Biochemist: The target is a YfiR family protein from a Campylobacterota bacterium, and the binder is a small designed protein. Every structure and every verdict on binding here comes from computation, not from an experiment.

Target sequence: MRKILFSLILTVQVLAFDTPTAAKIFNKIFNEMSMQTPIRVYCINAKYQKVIQLAKDLKLEKNVTFADIVLVDALSEIPKGKHPIIFTTNLSVFRKNTHAIGAFYWEHGRPKIVFLQSRLQKHNITLSKSFQRYIVKELP

Starting binder sequence: SMSREEIIARVVELGRRIVANPSAEDAAEFRALLAQLSDDEALEAGMDDPHFGEVMHRYFNGAAEQ

Co-folded model of the target and the binder:
Amino acid sequence: MRKILFSLILTVQVLAFDTPTAAKIFNKIFNEMSMQTPIRVYCINAKYQKVIQLAKDLKLEKNVTFADIVLVDALSEIPKGKHPIIFTTNLSVFRKNTHAIGAFYWEHGRPKIVFLQSRLQKHNITLSKSFQRYIVKELP
Amino acid sequence: SMSREEIIARVVELGRRIVANPSAEDAAEFRALLAQLSDDEALEAGMDDPHFGEVMHRYFNGAAEQ
Repeated sequence: MRKILFSLILTVQVLAFDTPTAAKIFNKIFNEMSMQTPIRVYCINAKYQKVIQLAKDLKLEKNVTFADIVLVDALSEIPKGKHPIIFTTNLSVFRKNTHAIGAFYWEHGRPKIVFLQSRLQKHNITLSKSFQRYIVKELP
Repeated sequence: SMSREEIIARVVELGRRIVANPSAEDAAEFRALLAQLSDDEALEAGMDDPHFGEVMHRYFNGAAEQ
């Protein structure tokens, strides 16, 4: 039991955040939202700025008024003024902000992708056929 | 050079090994092979395979604790 806990601590040091992996994931997710490439993403989170810059079909947008979508990991990262739709890595943001049309988050060690049907409809976002399975009618 | 099927099989096996016994060598090979996958292949593997998904979970959460 204690040795398993110490092993998990050591694995954190070995398995640092992998920007290329995240770039692949978000590149795929955003491409499935029927947006024109390069997809302009506003993000103030430094870790995810690097992800956006590495993703082949995404472009980091420093001015929110020119962005197609906002990526946030926390409520504090949401722009104060007018902004486009939000995609989030934080389930609490997804639950609390009506502009957060979708989320990528972890539940019981498993990745989850969700999009709220009512918010997709409100913002006229069409997901690809392969992503229809991630549409939910209710907040998770 | 490895086929697409062999790359996917090796990445899945590395996921299992890393979850059981973390090592820098296995993690480096996992990252290198993952870079050879398409974005579609990487997402599907992460969503479908629990060991691959757990390694991804550690990648997304582990670095934030440095």

Round one combines p.Ile18Ala in helix 1, p.Leu43Ala in helix 3 and p.Tyr59Gln in helix 4. Is the trio predicted to be harmful or helpful?

Structural biologist: Harmful, by a large margin, so the starting design remains the current lead. In it, binder Leu43 sits against target Ile25, Lys28, Ile113 and Phe131, Tyr59 covers Leu15 and Asp18, and Ile18 only grazes Leu15. With the trio, the model no longer settles on a reliable bound arrangement. Probably too much nonpolar surface is lost at once, though the round can't say which substitution matters most.

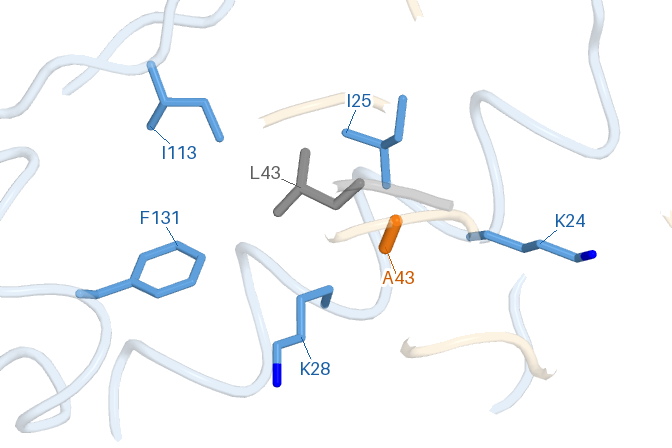
Close-up of p.Leu43Ala, with the old side chain in gray, the new one in orange and target residues Lys24, Ile25, Lys28, Ile113 and Phe131 in blue. In every panel, a dashed line is a polar contact in that particular model; some don't hold up in repeat predictions, and the text doesn't count them.

Biochemist: Next come p.Asn21Glu in a loop, p.Glu25Ala in helix 2 and p.Tyr59Met in helix 4. In the computational model, do they tighten or loosen the complex with the target?

Structural biologist: They tighten it, and this version becomes the current lead. Binder residues 21 and 25 have no steady target contact before or after. At 59, tyrosine's contacts with Leu15 and Asp18 give way to methionine's with Asp18 and Thr21. Methionine may suit this mixed surface, but the three arrive together, so the gain can't be pinned on it.

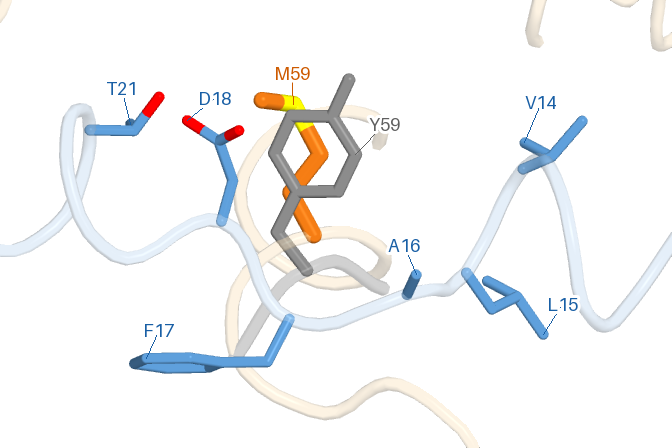
Close-up of p.Tyr59Met beside target residues Val14, Leu15, Ala16, Phe17, Asp18 and Thr21.

Biochemist: Round three is p.Ser38Gln alone, in the loop before helix 3. Relative to the current lead, would it be expected to raise or lower binding?

Structural biologist: Lower it, most likely, so the lead stands. Ser38 lightly touches target Lys24, and Gln38 has no steady contact. Nearby, binder Asp39 loses its salt bridge with Lys24, and Asp40 loses its own with Lys28. Arg31 gains a hydrogen bond to the backbone of Ala16, which apparently doesn't compensate. The larger polar side chain may disturb the neighboring acids.

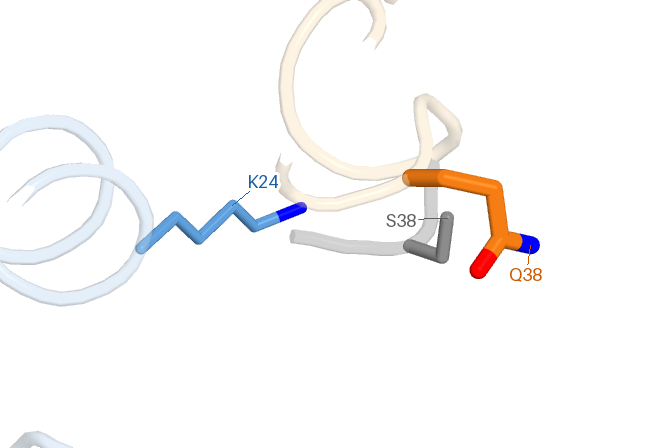
Close-up of p.Ser38Gln near target residue Lys24.

Biochemist: One position earlier, take p.Leu37Ile. Tell me whether the model has it binding the target better or worse than the current lead.

Structural biologist: Much worse, and it isn't kept. Leu37 gives the target a hydrogen bond from its backbone to Lys24, while its side chain shows no target contact. With isoleucine, no dependable pose remains. The two side chains are equally nonpolar, so the contacts don't explain the size of the loss; isoleucine's different shape may upset the loop.

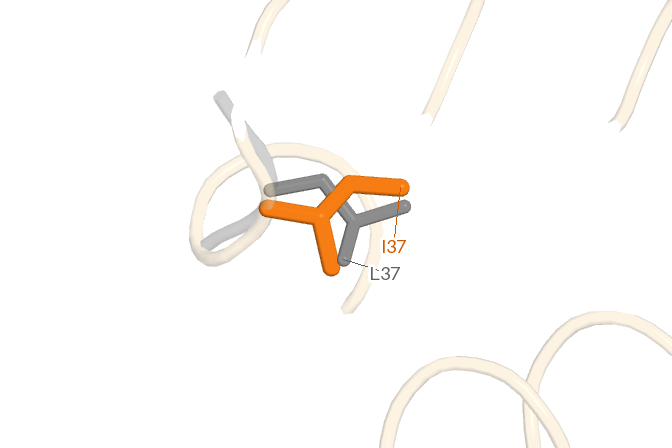
Close-up of p.Leu37Ile, with no target residue near enough to be drawn.

Biochemist: Now p.Met47Val, in helix 3. Does it help or hurt predicted binding?

Structural biologist: It hurts badly, and the lead is unchanged. Met47 lies against target Pro111, Lys112, Ile113 and Tyr134. Valine is also nonpolar but shorter, and the model loses its confident placement of the binder. The likely reason is that valine can't fill the same space.

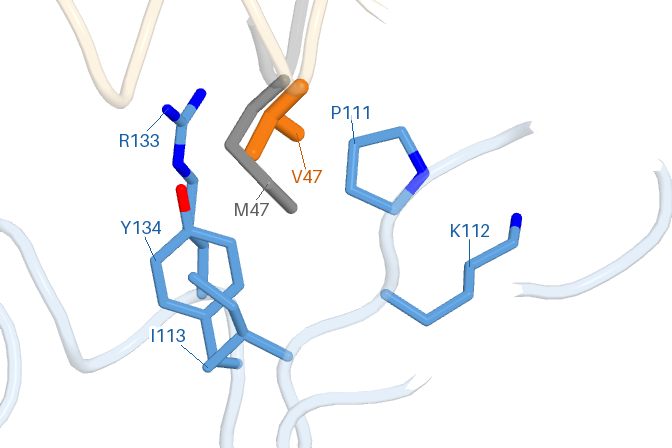
Close-up of p.Met47Val beside target residues Pro111, Lys112, Ile113, Arg133 and Tyr134.

Biochemist: So if I introduce p.Pro22Ala, p.Leu37Val and p.Glu65Gln, all in loops, does predicted binding go down?

Structural biologist: Yes, it drops sharply, and the trio is set aside. Pro22 has slight contact with target Leu10 and Val14, Glu65 is just within reach of Phe17, and Leu37 supplies the backbone hydrogen bond to Lys24. The bound pose is lost again. Residue 37 is a plausible culprit, since isoleucine there fails alone, but this round doesn't isolate it.

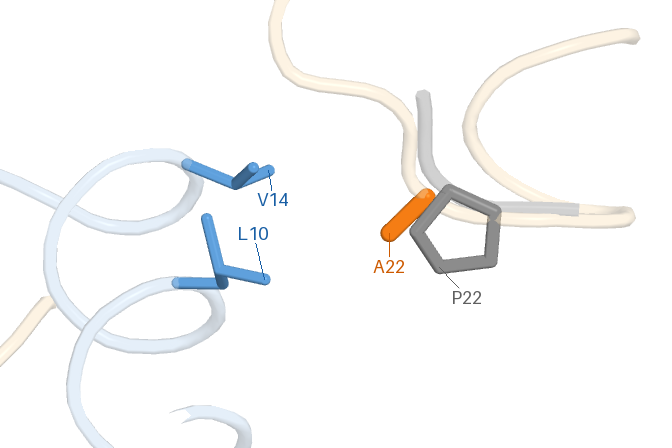
Close-up of p.Pro22Ala near target residues Leu10 and Val14.

Biochemist: Round seven joins p.Leu34Asn in helix 2 with p.Ala42Ile and p.Leu43Phe in helix 3. Is the combination predicted to be harmful or helpful?

Structural biologist: Helpful, and by a wide margin; it is the new current lead. Leu34 merely covered target Thr21, whereas Asn34 hydrogen-bonds to Thr21 and Lys24. Ile42 rests more fully on Lys24 and Ile25 than alanine did. Phe43 keeps leucine's contacts with Ile25, Lys28, Ile113 and Phe131 and adds Tyr134. Asp39 does lose its salt bridge with Lys24. More nonpolar cover plus new polar bonds would fit the gain, but the credit is shared.

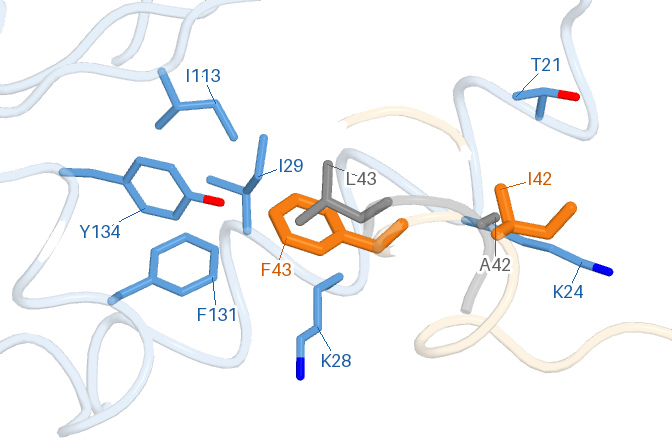
Close-up of p.Leu43Phe and p.Ala42Ile beside target residues Thr21, Lys24, Lys28, Ile29, Ile113, Phe131 and Tyr134.

Biochemist: Then p.Val19Glu, alone in helix 1. Does it tighten or loosen the modelled complex?

Structural biologist: It loosens the complex greatly, so the lead stays. Neither valine nor glutamate at 19 has a steady target contact. Elsewhere, Asn34 loses its side-chain hydrogen bond to Lys24 and Met47 a backbone one to Arg110, while Arg31 gains one to the backbone of Val14. Those shifts hardly account for so large a drop. A charge may unsettle the binder itself, but the contacts can't show that.

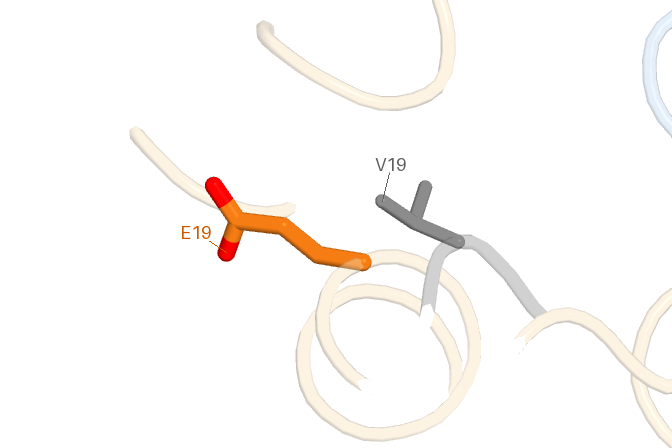
Close-up of p.Val19Glu, the old binder laid onto the new pose, with no target residue near enough to be drawn.

Biochemist: The same p.Val19Glu returns with p.His51Gln and p.Met56Phe, both in helix 4. Would this set be expected to raise or lower binding relative to the current lead?

Structural biologist: Lower it, most likely, and again by a lot; nothing is carried forward. Residue 51 has no steady target contact either way. Phe56 keeps Met56's contacts with Thr21, Ile25 and Trp106, gains Phe104 and loses Pro111. As p.Val19Glu is predicted to do great damage alone, it may dominate here, and the round says little about phenylalanine at 56.

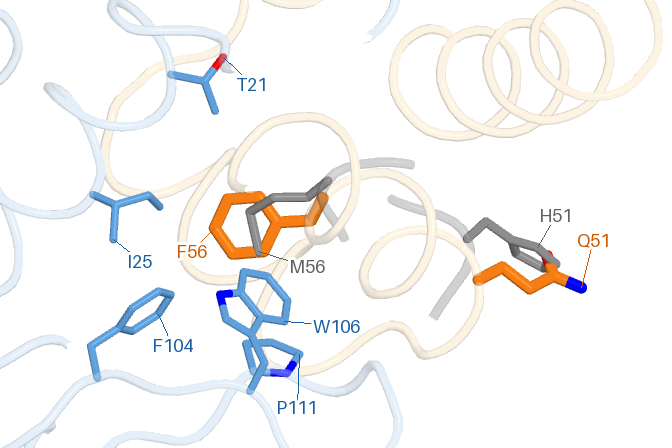
Close-up of p.Met56Phe and p.His51Gln, with target residues Thr21, Ile25, Phe104, Trp106 and Pro111.

Biochemist: Round ten is p.Ala35Gln in helix 2, p.His57Arg in helix 4 and p.Gly62Asp in the loop after it. Tell me whether the trio leaves the binder better or worse in the model.

Structural biologist: Worse, so the lead holds. Gln35 reaches target Pro20, but Asn34 loses its hydrogen bonds to Lys24. His57 touches Trp106 and Gly109, and Arg57 keeps only Trp106. Residue 62 has no steady contact in either form. The lost polar bonds may outweigh the new contact, though the three effects can't be separated.

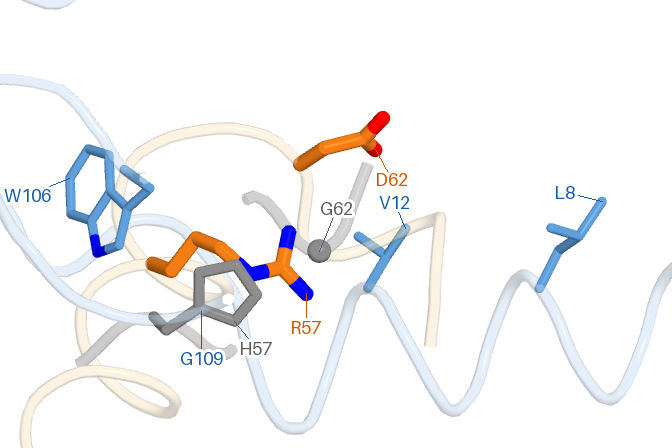
Close-up of p.His57Arg and p.Gly62Asp, with target residues Leu8, Val12, Trp106 and Gly109.

Biochemist: Now p.Gly46Leu by itself, in helix 3. Does it help or hurt, as predicted?

Structural biologist: It helps, and the design with Leu46 becomes the current lead. Gly46 only brushes target Pro111; Leu46 spreads over Ile25, Phe104, Trp106 and Pro111. Asn34 gives up its side-chain hydrogen bonds to Thr21 and Lys24. The likely reason for the net gain is a nonpolar side chain covering a nonpolar patch that glycine left open.

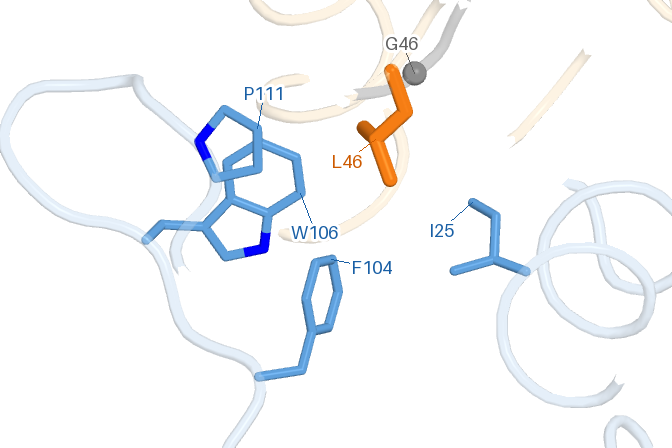
Close-up of p.Gly46Leu beside target residues Ile25, Phe104, Trp106 and Pro111.

Biochemist: So if I introduce p.Asn61His, near the end of helix 4, does predicted binding go down?

Structural biologist: Yes, it drops, and asparagine stays. His61 makes fuller contact with target Trp106 than Asn61 does. Yet Phe30 loses Leu15, Arg31 loses Asp18 and Met59 loses Phe17. The local gain seems to be outweighed by these losses at the other side of the interface.

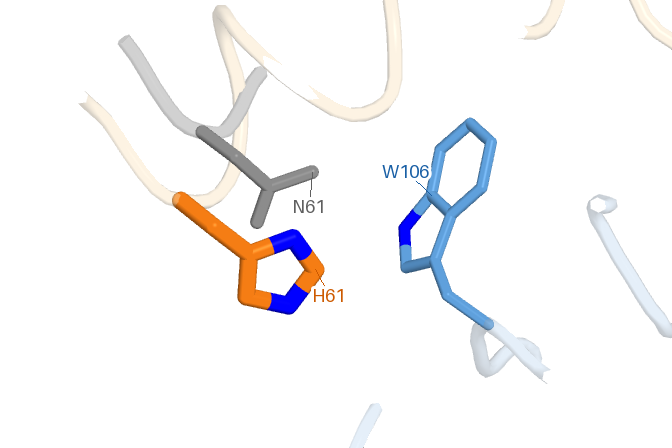
Close-up of p.Asn61His beside target residue Trp106.

Biochemist: Next, p.Glu21Gln in a loop, p.Asp26Glu in helix 2 and p.Met59Leu in helix 4. Harmful or helpful, according to the model?

Structural biologist: Harmful, so the lead is unchanged. Met59 touches target Leu15, Phe17, Asp18 and Thr21, while Leu59 keeps only Asp18. Glu21 loses a faint contact with Gln13, and residue 26 has none in either form. Leucine is nonpolar too but less extended, which may explain the lost reach, though the other two substitutions could contribute.

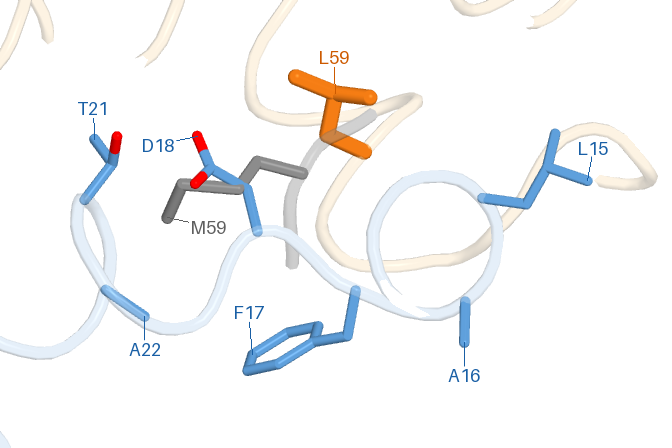
Close-up of p.Met59Leu with target residues Leu15, Ala16, Phe17, Asp18, Thr21 and Ala22.

Biochemist: Round fourteen is p.Arg31Lys in helix 2 with p.Ile42Leu and p.Asp48Thr in helix 3. Do they tighten or loosen the modelled complex?

Structural biologist: Neither; it comes out about equal, and the lead is kept. Lys31 stays against target Asp18, as expected when one positive charge replaces another. Leu42 holds Thr21 and Lys24 but drops Ile25, and Thr48 finds a faint contact with Arg110. Asp39 regains a salt bridge with Lys24, while Asn34 loses its backbone hydrogen bond there. Gains and losses may cancel.

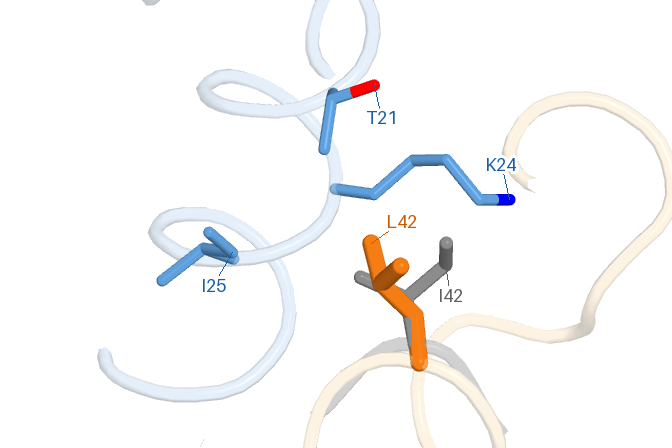
Close-up of p.Ile42Leu beside target residues Thr21, Lys24 and Ile25.

Biochemist: Then p.Ala20Met in helix 1, p.Asp39Ser in helix 3 and p.Phe60Ile in helix 4. Would they be expected to raise or lower binding?

Structural biologist: Lower it, most likely, and heavily, so they are dropped. Phe60 touches target Phe17, Ala22, Ile25, Phe26, Phe104 and Trp106; Ile60 retains only Phe17. Ser39 still hydrogen-bonds with Asn27 but can't make the salt bridge Asp39 has with Lys56. Met20 loses a faint contact with Gln13. Losing the aromatic ring and the negative charge could each hurt, and the round doesn't divide the blame.

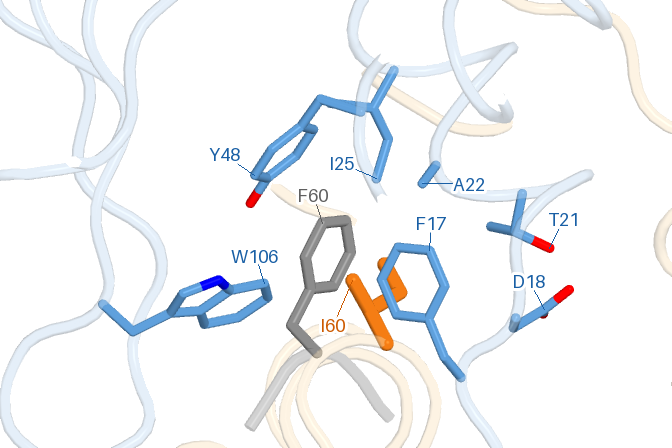
Close-up of p.Phe60Ile with target residues Phe17, Asp18, Thr21, Ala22, Ile25, Tyr48 and Trp106.

Biochemist: Last, p.Asp40Asn in helix 3, with p.Gly62Met and p.Ala64Arg in the final loop. Tell me whether the model rates the result better or worse than the current lead.

Structural biologist: Worse, so the lead survives. Asp40 has a salt bridge with target Lys28, which Asn40 replaces with an uncharged hydrogen bond. Arg64 pairs with Asp73 but also sits near Lys47, a like charge. Met62 gains nothing substantial. The lost charge pairing is one plausible reason among several.

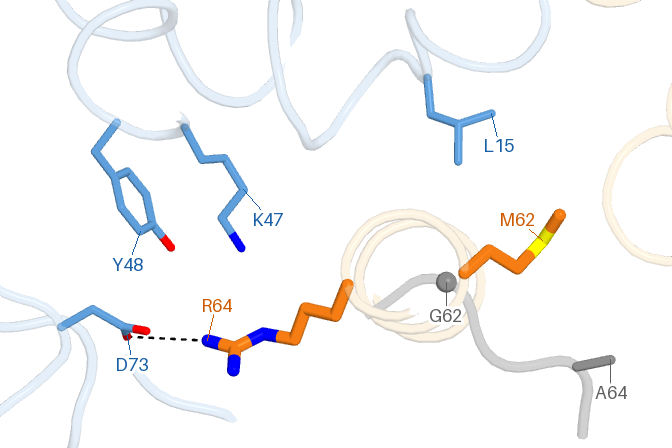
Close-up of p.Ala64Arg and p.Gly62Met, the old binder laid onto the new pose, with target residues Leu15, Lys47, Tyr48 and Asp73.

Biochemist: Which design finishes as the overall best?

Structural biologist: The one that took in p.Gly46Leu, on top of the substitutions from rounds two and seven. It is predicted to bind far better than the start.

Final binder sequence: SMSREEIIARVVELGRRIVAEPSAADAAEFRALNAQLSDDEIFEALMDDPHFGEVMHRMFNGAAEQ

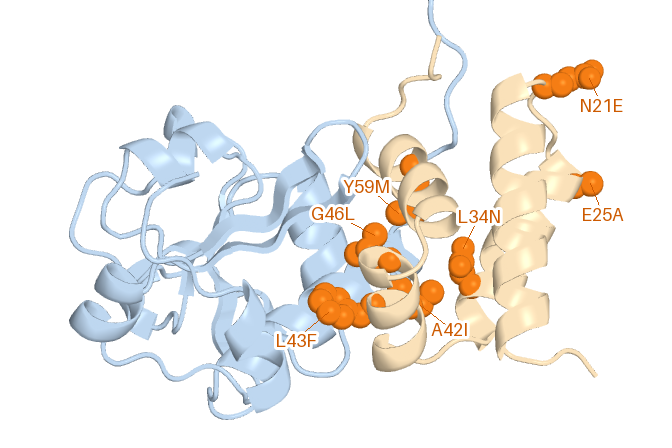
The whole final complex, with the target in pale blue, the binder in pale orange and the side chains that differ from the start as orange spheres.

Biochemist: What, then, does this target want from a binder?

Structural biologist: The predictions favor a broad nonpolar face ringed by matched charges. In helix 3, Leu46 has the clearest support, covering target Ile25, Phe104, Trp106 and Pro111. Met47 should stay long, since valine alone fails. Phe43 suits the patch around Ile113, Phe131 and Tyr134, and a nonpolar residue at 42 suits Ile25 and Lys24, with isoleucine and leucine looking similar; both gains came in company.

In helix 4, Phe60 fills the pocket by Phe26 and Trp106, and Met59 looks better than tyrosine, glutamine or leucine, though each was tried only alongside other substitutions.

Around the edge, the target's lysines favor acids: Asp39 for Lys56 and Asp40 for Lys28. Target Asp18 favors a positive charge at 31, arginine or lysine. Asn34 can bond to Lys24, but its side-chain bonds come and go.

Avoid altering Leu37, enlarging Ser38 to glutamine or placing glutamate at 19. And don't chase one extra contact, as His61 does on Trp106, if the rest of the interface slips.